The site on this target, a bacterial SMODS-associated and fused to various effectors domain-containing protein, poses a problem of mixed chemistry. Its helices present aromatic and aliphatic side chains alongside charged ones, and its N-terminal loop adds more surface. A binder has to cover the nonpolar parts without stranding polar groups away from water.

Target sequence: MLIYNQAYDLYHTMFRVLQIMEKTEDVIEIDKLRILDFYLAFPSELMEIRSFRGFKKYKKYIKAEKNKYERVIDRKRLFFKMEHIQLSAIKALISYGIFDAEEFKKGNIKKTYEKLSDDLLSRIQSANEENPNLITLITGPLASMNLFGHLGLKERTNLIEFKYDSI

The starting design is a 64-residue minibinder that meets the target with two helices.

Starting sequence: MSDIDEEIEELIETAIILALLVFAALISGAPSEVIEELEEEMDEVFEELVDARRRRRRRRRRRR

Structure prediction before any mutation:
């Protein structure tokens, strides 16, 4: 975070959202996308998730990358603060026609049928290939979890304040 | 508000506009020369912002 500024964070958040959505289902909840984005931005925090089947093999690759990633002291506070930038990035992508505006009102991110340019798609794919085990963990096992419920993504990650979300 | 605080705010606004223009150009499939020029402008503003924040940090230390 030594070089971060609001515009730099916006640019990178838009790009990470596109990285995630390239590998995910056509529709996901906003809160799920926020959680997936948090782990893409701070991969070392994956070591703090309540374990699930198959996670052990991913731990090996995350540990090997540990020294490359910034450590997070107060992950709930950081996750709460990221919401502003994440929503701004999503709204910008909606204005470009990439995501559906009506599904956003319902709390969802839905890809439209608009094709990304070859240049942008190539950049997204190249970024995902730099950390293939990381993106596979995030967009596979984590993304396929239910957001709510017993052993759901919210419970396993403990990033969202349960009190505020249930009201 | 100090002159350095005003400079930082203007750089942030410029950087946000450039970031949005880069993505608009990428999504629309603009010519690579246009995208590269916008990216160079964006990177220059990011560097200016880092320098301005470093200057503000030094100035605040001297006041103490």
């Amino acid at each position: 975070m030594l070089i971060y500024n609001q515009a730099y964070d916006l640019y990178h958040t838009m790009f990470r959202v596109l990285q995630i959505m390239e590998k995910t289902e056509d529709v996901i909840e906003i809160d799920k996308l926020r959680i997936l984005d948090f782990y893409l931005a701070f991969p070392s925090e994956l070591m703090e998730i309540r374990s699930f089947r198959g996670f052990k093999k991913y731990k090996k690759y995350i540990k090997a990358e540990k020294n490359k990633y910034e450590r997070v002291i107060d992950r709930k506070r950081l996750f709460f603060k990221m919401e502003h930038i994440q929503l701004s990035a999503i709204k910008a992508l909606i204005s470009y026609g990439i995501f559906d505006a009506e599904e956003f009102k319902k709390g969802n991110i839905k890809k439209t049928y608009e094709k990304l340019s070859d240049d942008l798609l190539s950049r997204i794919q190249s970024a995902n290939e730099e950390n293939p085990n990381l993106i596979t963990l995030i967009t596979g096992p984590l993304a396929s979890m239910n957001l709510f419920g017993h052993l759901g993504l919210k419970e396993r990650t403990n990033l969202i304040e349960f009190k505020y979300d249930s009201i | 508000m100090s002159d350095i605080d005003e400079e930082i705010e203007e750089l942030i606004e410029t950087a946000i506009i450039l970031a949005l223009l880069v993505f608009a150009a990428l999504i629309s499939g603009a010519p690579s020369e246009v995208i590269e020029e916008l990216e160079e402008e964006m990177d220059e503003v990011f560097e200016e912002l880092v320098d301005a924040r470093r200057r503000r940090r030094r100035r605040r230390r001297r006041r103490r």

All structures and outcomes here come from predicting and scoring complexes, not from measurement.

## Variant 1: L26I

L26I is predicted to be harmful, so the starting design remains the running best. On the binder's first helix, L26 rests against target L120 and R123 and makes a backbone hydrogen bond to S117. With isoleucine, the binder cannot be placed with confidence. Both residues are hydrophobic and equal in size, which suggests that the position of the branch matters.

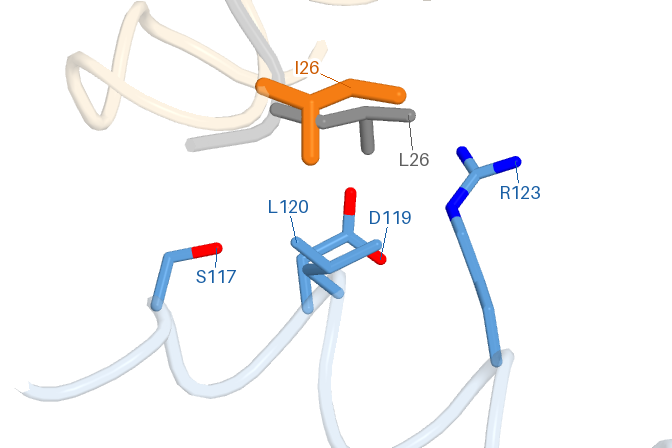
L26I near target S117, L120 and R123, with the old side chain in gray, the new one in orange and target residues in blue. The close-ups each come from a single predicted structure, whose polar contacts are dashed; the text counts only contacts that most of the models share.

## Variant 2: F23M+R53Y

The pair F23M+R53Y is predicted to be helpful and becomes the running best. M23 keeps the phenylalanine's contacts with target Y11, M14, L18 and Y96 but loses F15, while binder A24 now meets Y96. On the second helix, R53 hydrogen-bonded to the backbone of target Y4, whereas Y53 only grazes that residue. Flexible methionine may settle among the target's side chains more easily than a rigid ring, but neither edit can be credited alone.

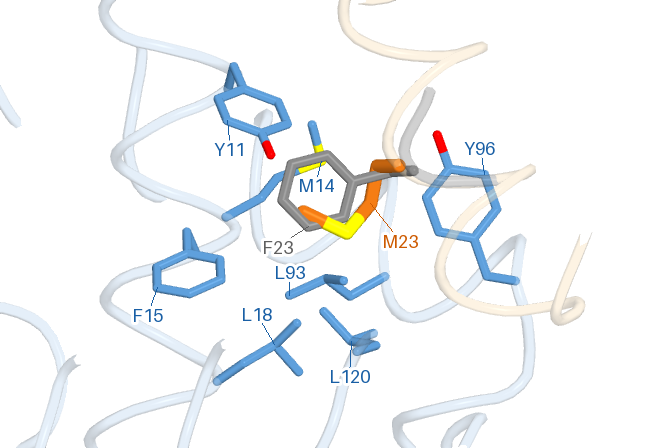
F23M among target Y11, M14, F15, L18 and Y96.

## Variant 3: M23L

M23L is predicted to be harmful and is dropped. Methionine reaches target Y11, M14, L18 and Y96, while the leucine variant has no reliable placement. Hydrophobicity alone seems insufficient here, and a shorter, forked side chain may fit this cluster poorly.

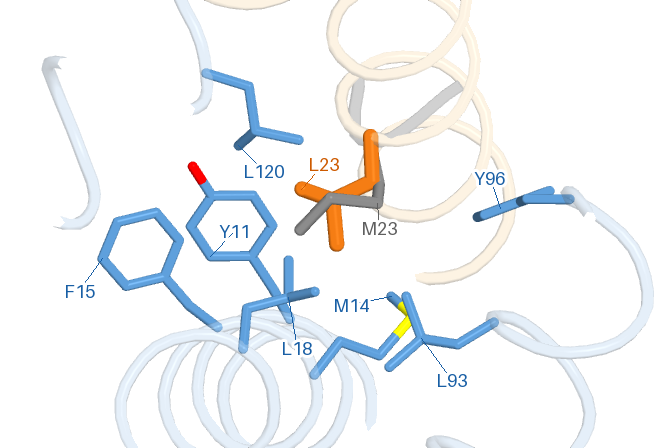
M23L with target Y11, M14, L18 and Y96.

## Variant 4: A15L+M23V

Together, A15L+M23V are predicted to be very harmful, and neither is kept. Binder A15 only brushes target A7, whereas M23 sits in the cluster around target Y11 and Y96. The edited complex is too uncertain to read contacts from. Valine has less reach than methionine and suits helices less well, although the added bulk at position 15 could also contribute.

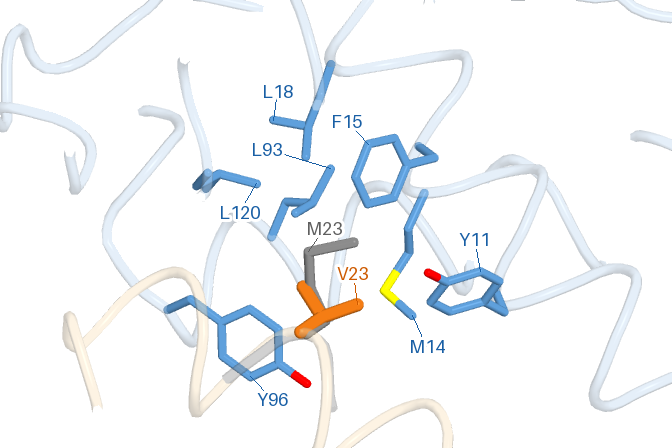
M23V with target Y11, M14, L18 and Y96.

## Variant 5: L26E+G29K

L26E+G29K is set aside because it is predicted to be strongly harmful. It puts a charge where leucine covered target L120 and R123, and replaces a loop glycine that lightly touched target S117. Glutamate could in principle pair with R123, but no dependable binding mode emerges. Lost nonpolar packing, reduced loop flexibility or both may be responsible.

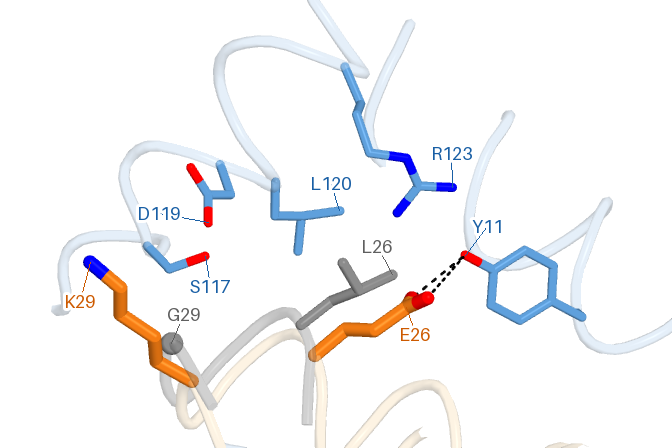
L26E+G29K near target S117, D119, L120 and R123.

## Variant 6: V22S+M23L

Combining V22S+M23L is predicted to be very harmful, and the running best stands. Binder V22 and M23 both lie against target Y11 beforehand, and the binder's position is uncertain afterwards. The setback exceeds that of M23L alone, so serine probably adds a cost, perhaps because it has neither of valine's methyl groups to offer the ring.

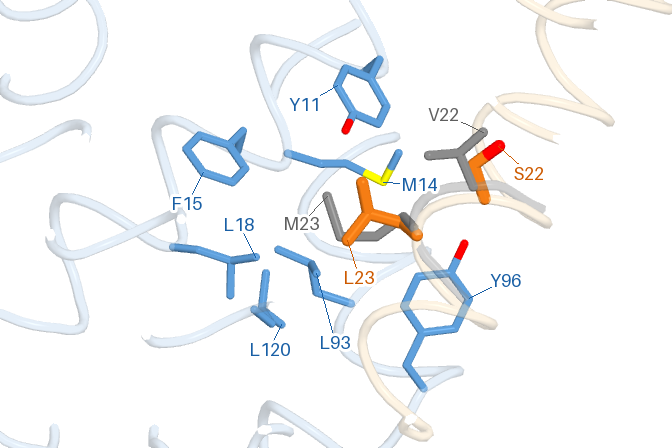
V22S+M23L beside target Y11, M14, L18 and Y96.

## Variant 7: L26I+F46L

L26I+F46L is predicted to be harmful and is not carried forward. In the running best, L26 contacts target L120 and R123, and F46 on the second helix contacts target Y8. The variant gives no trustworthy arrangement to compare. Since L26I is unfavorable by itself, this says little about leucine at position 46.

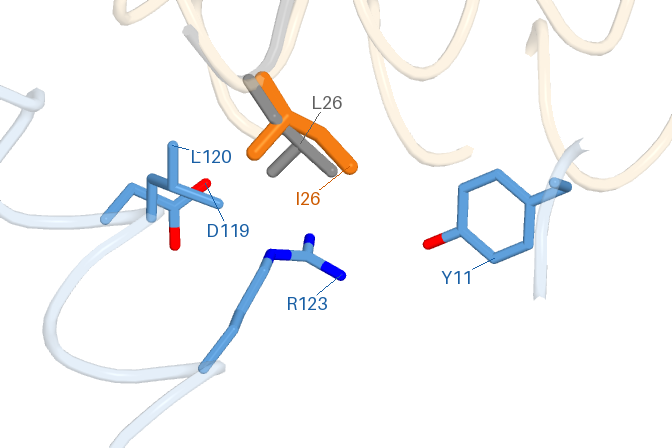
L26I beside target Y11, D119, L120 and R123.

## Variant 8: A24Q+I27Y

The edits A24Q+I27Y are predicted to be severely harmful and are discarded. Near the end of the first helix, A24 touches target Y96, and I27 nestles against target Y96, I98 and L120. Both replacements are larger and more polar, so crowding around Y96 is plausible, but the modelled complex is too uncertain to confirm it.

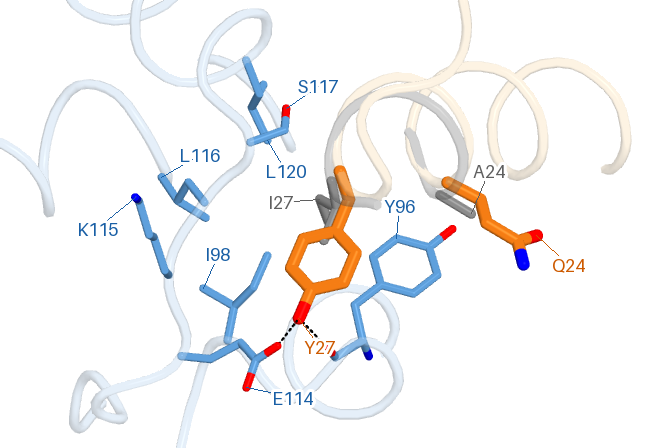
A24Q+I27Y near target Y96, I98 and L120.

## Variant 9: E41R

E41R is predicted to be harmless, but it brings no clear gain and is not kept. Neither glutamate nor arginine at this second-helix position makes lasting contact with the target, which probably explains why the charge can be reversed.

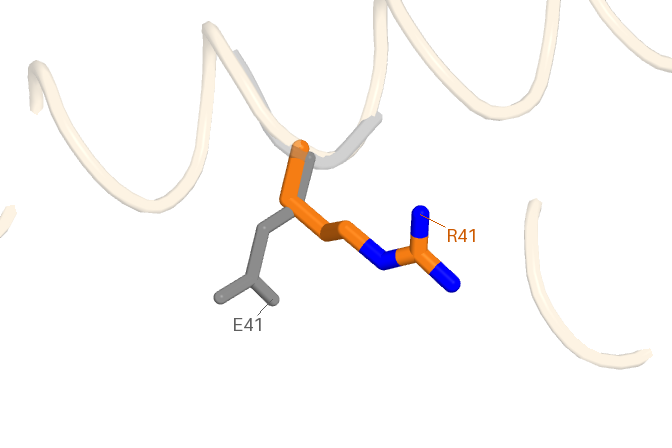
E41R, with no target residue close enough to draw.

## Variant 10: E36S

For E36S the predicted effect is neutral, leaving the running best unchanged. This second-helix position has no consistent target partner before or after, so its charge and length seem to matter little to the interface.

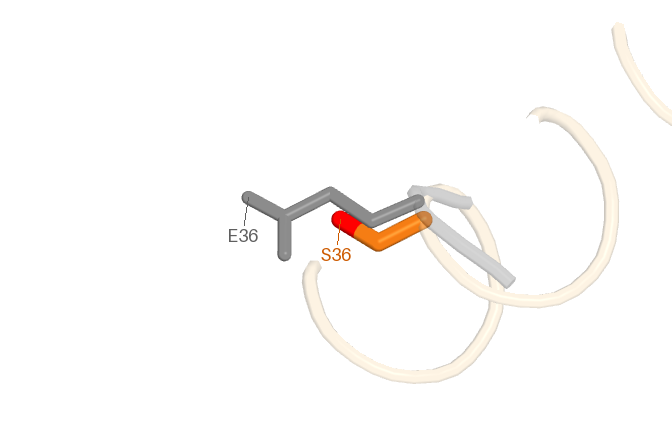
E36S, with no target residue in drawing range.

## Variant 11: M23L+L26G

M23L+L26G is predicted to be very harmful and is rejected. Besides altering the residue facing target M14 and Y96, it removes the side chain that covered target L120 and R123, and no convincing placement remains. The result is worse than M23L alone, suggesting that glycine costs packing, helix stability or both.

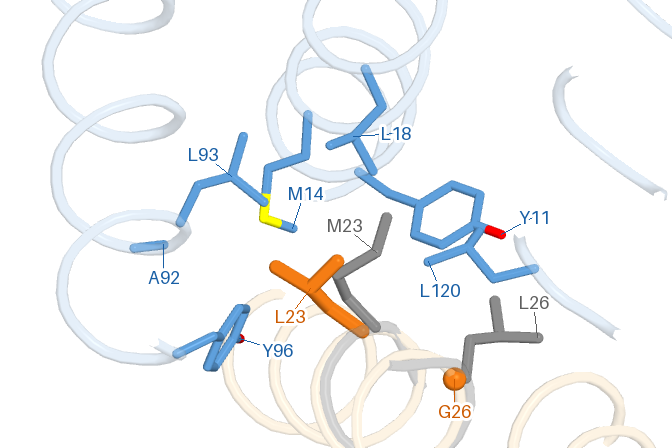
M23L+L26G laid onto the earlier design's pose, with target Y11, M14, Y96 and L120.

## Variant 12: L20F+M23G

L20F+M23G is predicted to be strongly harmful, so both edits are left behind. Binder L20 lies against target L10 and M14 and makes a backbone hydrogen bond to Y96, one helical turn from binder M23. The new contacts cannot be assigned reliably. Glycine presumably leaves methionine's space empty, and the effect of the bulkier phenylalanine cannot be separated from that.

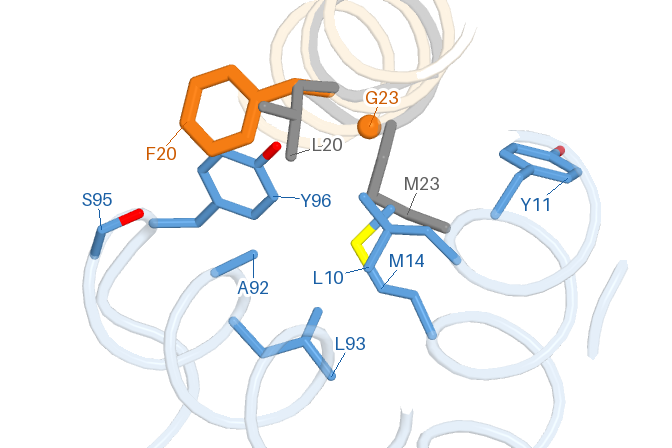
L20F+M23G laid onto the earlier design's pose, with target L10, Y11, M14 and Y96.

## Variant 13: V22T

V22T is predicted to be helpful and joins F23M+R53Y in the running best. Threonine keeps valine's contact with target Y11. Further along the first helix, A19 gains target L10 while I16 loses target A7, hinting at a small shift in seating. Threonine preserves the branched shape that serine lacks while adding a hydroxyl, which may suit a position beside tyrosine, though no new hydrogen bond is seen.

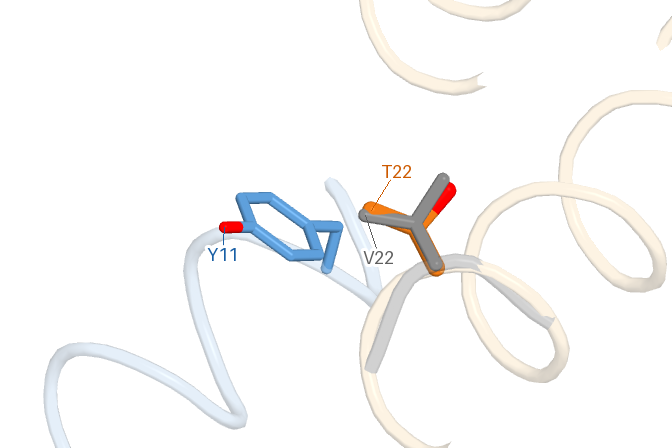
V22T beside target Y11.

## Variant 14: A19L

A19L, predicted to be very harmful, is not retained. Alanine's methyl group already touches target L10 and Y11, and with leucine the binder has no well-defined position. The helix probably runs too close to the target here to admit the larger side chain.

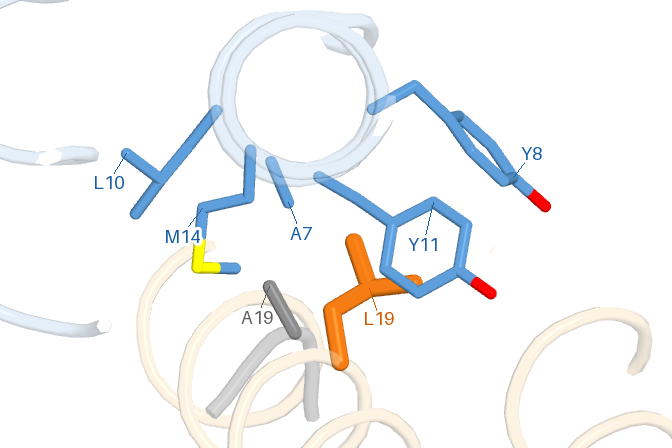
A19L among target A7, L10, Y11 and M14.

## Variant 15: I16H

I16H is predicted to be very helpful and enters the running best. Isoleucine only skimmed target L10, whereas histidine packs against it. The second helix also gains contacts, with F46 meeting target Q6 and Y53 meeting target M1. The flat, partly polar ring may fit better than branched isoleucine, letting the binder settle toward the target's N-terminus.

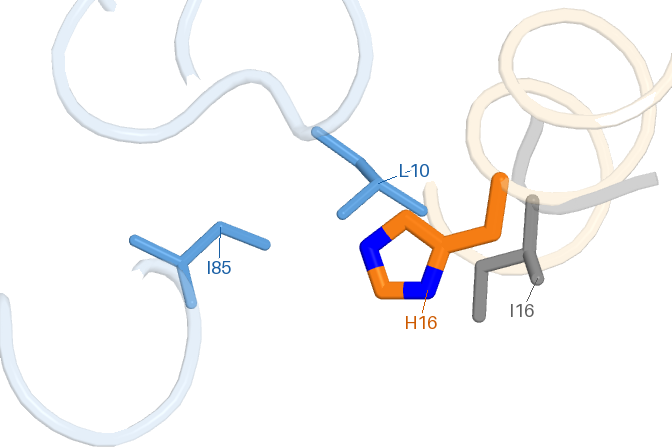
I16H with target L10 and I85.

## Variant 16: R54V

The edit R54V is predicted to be harmful, so arginine stays. Neither residue has a steady partner on the target, but neighbouring binder Y53 loses its contact with target M1. Direct contacts at position 54 do not explain the result, and valine's lower helix propensity is one possible cause.

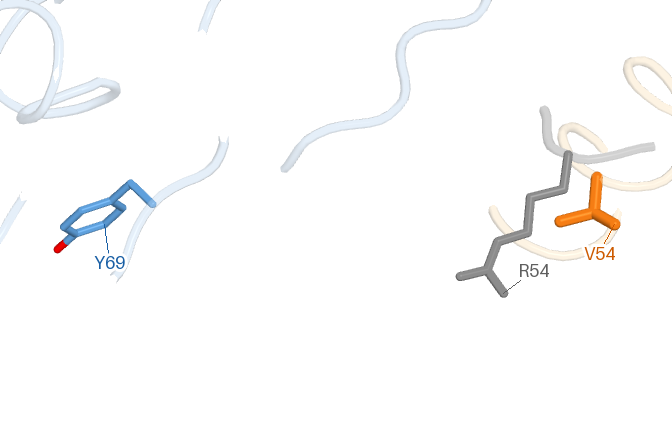
R54V with target Y69.

## Variant 17: Y53L

Y53L is predicted to be harmful, and tyrosine is kept. Y53 spreads across target M1, I3 and Y4, while leucine holds no lasting contact. Binder F46 also loses target Y4 and Q6, and binder L49 loses Y4. The broad ring appears to help hold the target's N-terminal loop against the second helix.

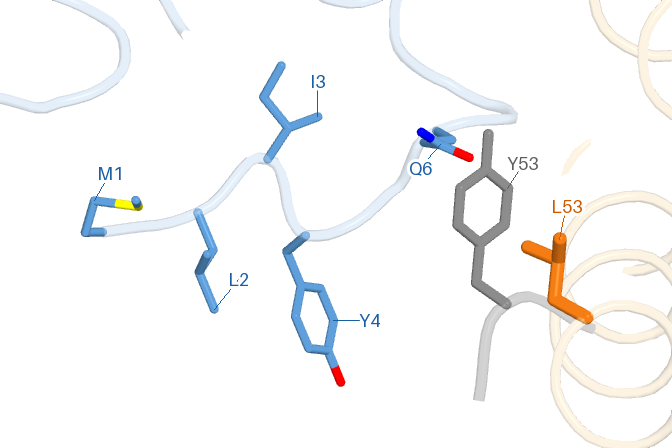
Y53L near target M1, I3, Y4 and Q6.

## What the target favors

The overall best design carries I16H+V22T+F23M+R53Y and is predicted to be far better than the start, with a confidently modelled interface.

Final sequence: MSDIDEEIEELIETAHILALLTMAALISGAPSEVIEELEEEMDEVFEELVDAYRRRRRRRRRRR

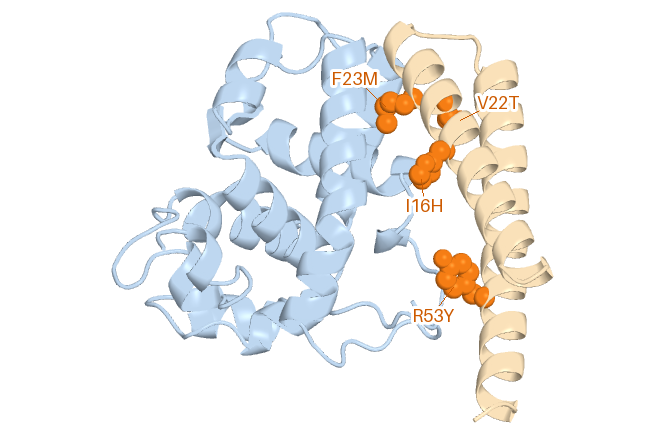
The final complex, with the target in pale blue, the binder in pale orange and side chains that differ from the start as orange spheres.

The predictions favor a closely fitted, mostly nonpolar face on the binder's first helix. At its centre, M23 contacts target Y11, M14, L18, Y96 and L120, and is preferred to leucine. Position 26 favors leucine over isoleucine against target L120 and R123. Along target L10 and Y11, the preferences are a histidine ring at 16, a small alanine at 19 and a branched threonine at 22. Binder L20, A24 and I27 complete this face around target Y96, though none is tested alone.

On the second helix, the predictions favor aromatic Y53, which joins F46 and L49 along the target's N-terminal residues. Binder M42 against target Y11 and the salt bridge from binder E39 to target R123 persist but are untested, while binder positions 36 and 41 tolerate the edits tried. The predictions argue against bulk at 19, shortened side chains at 23, leucine at 53 and valine at 54. On the weaker evidence of paired edits, they also discourage serine at 22, glycine or glutamate at 26, and larger polar residues at 24 and 27.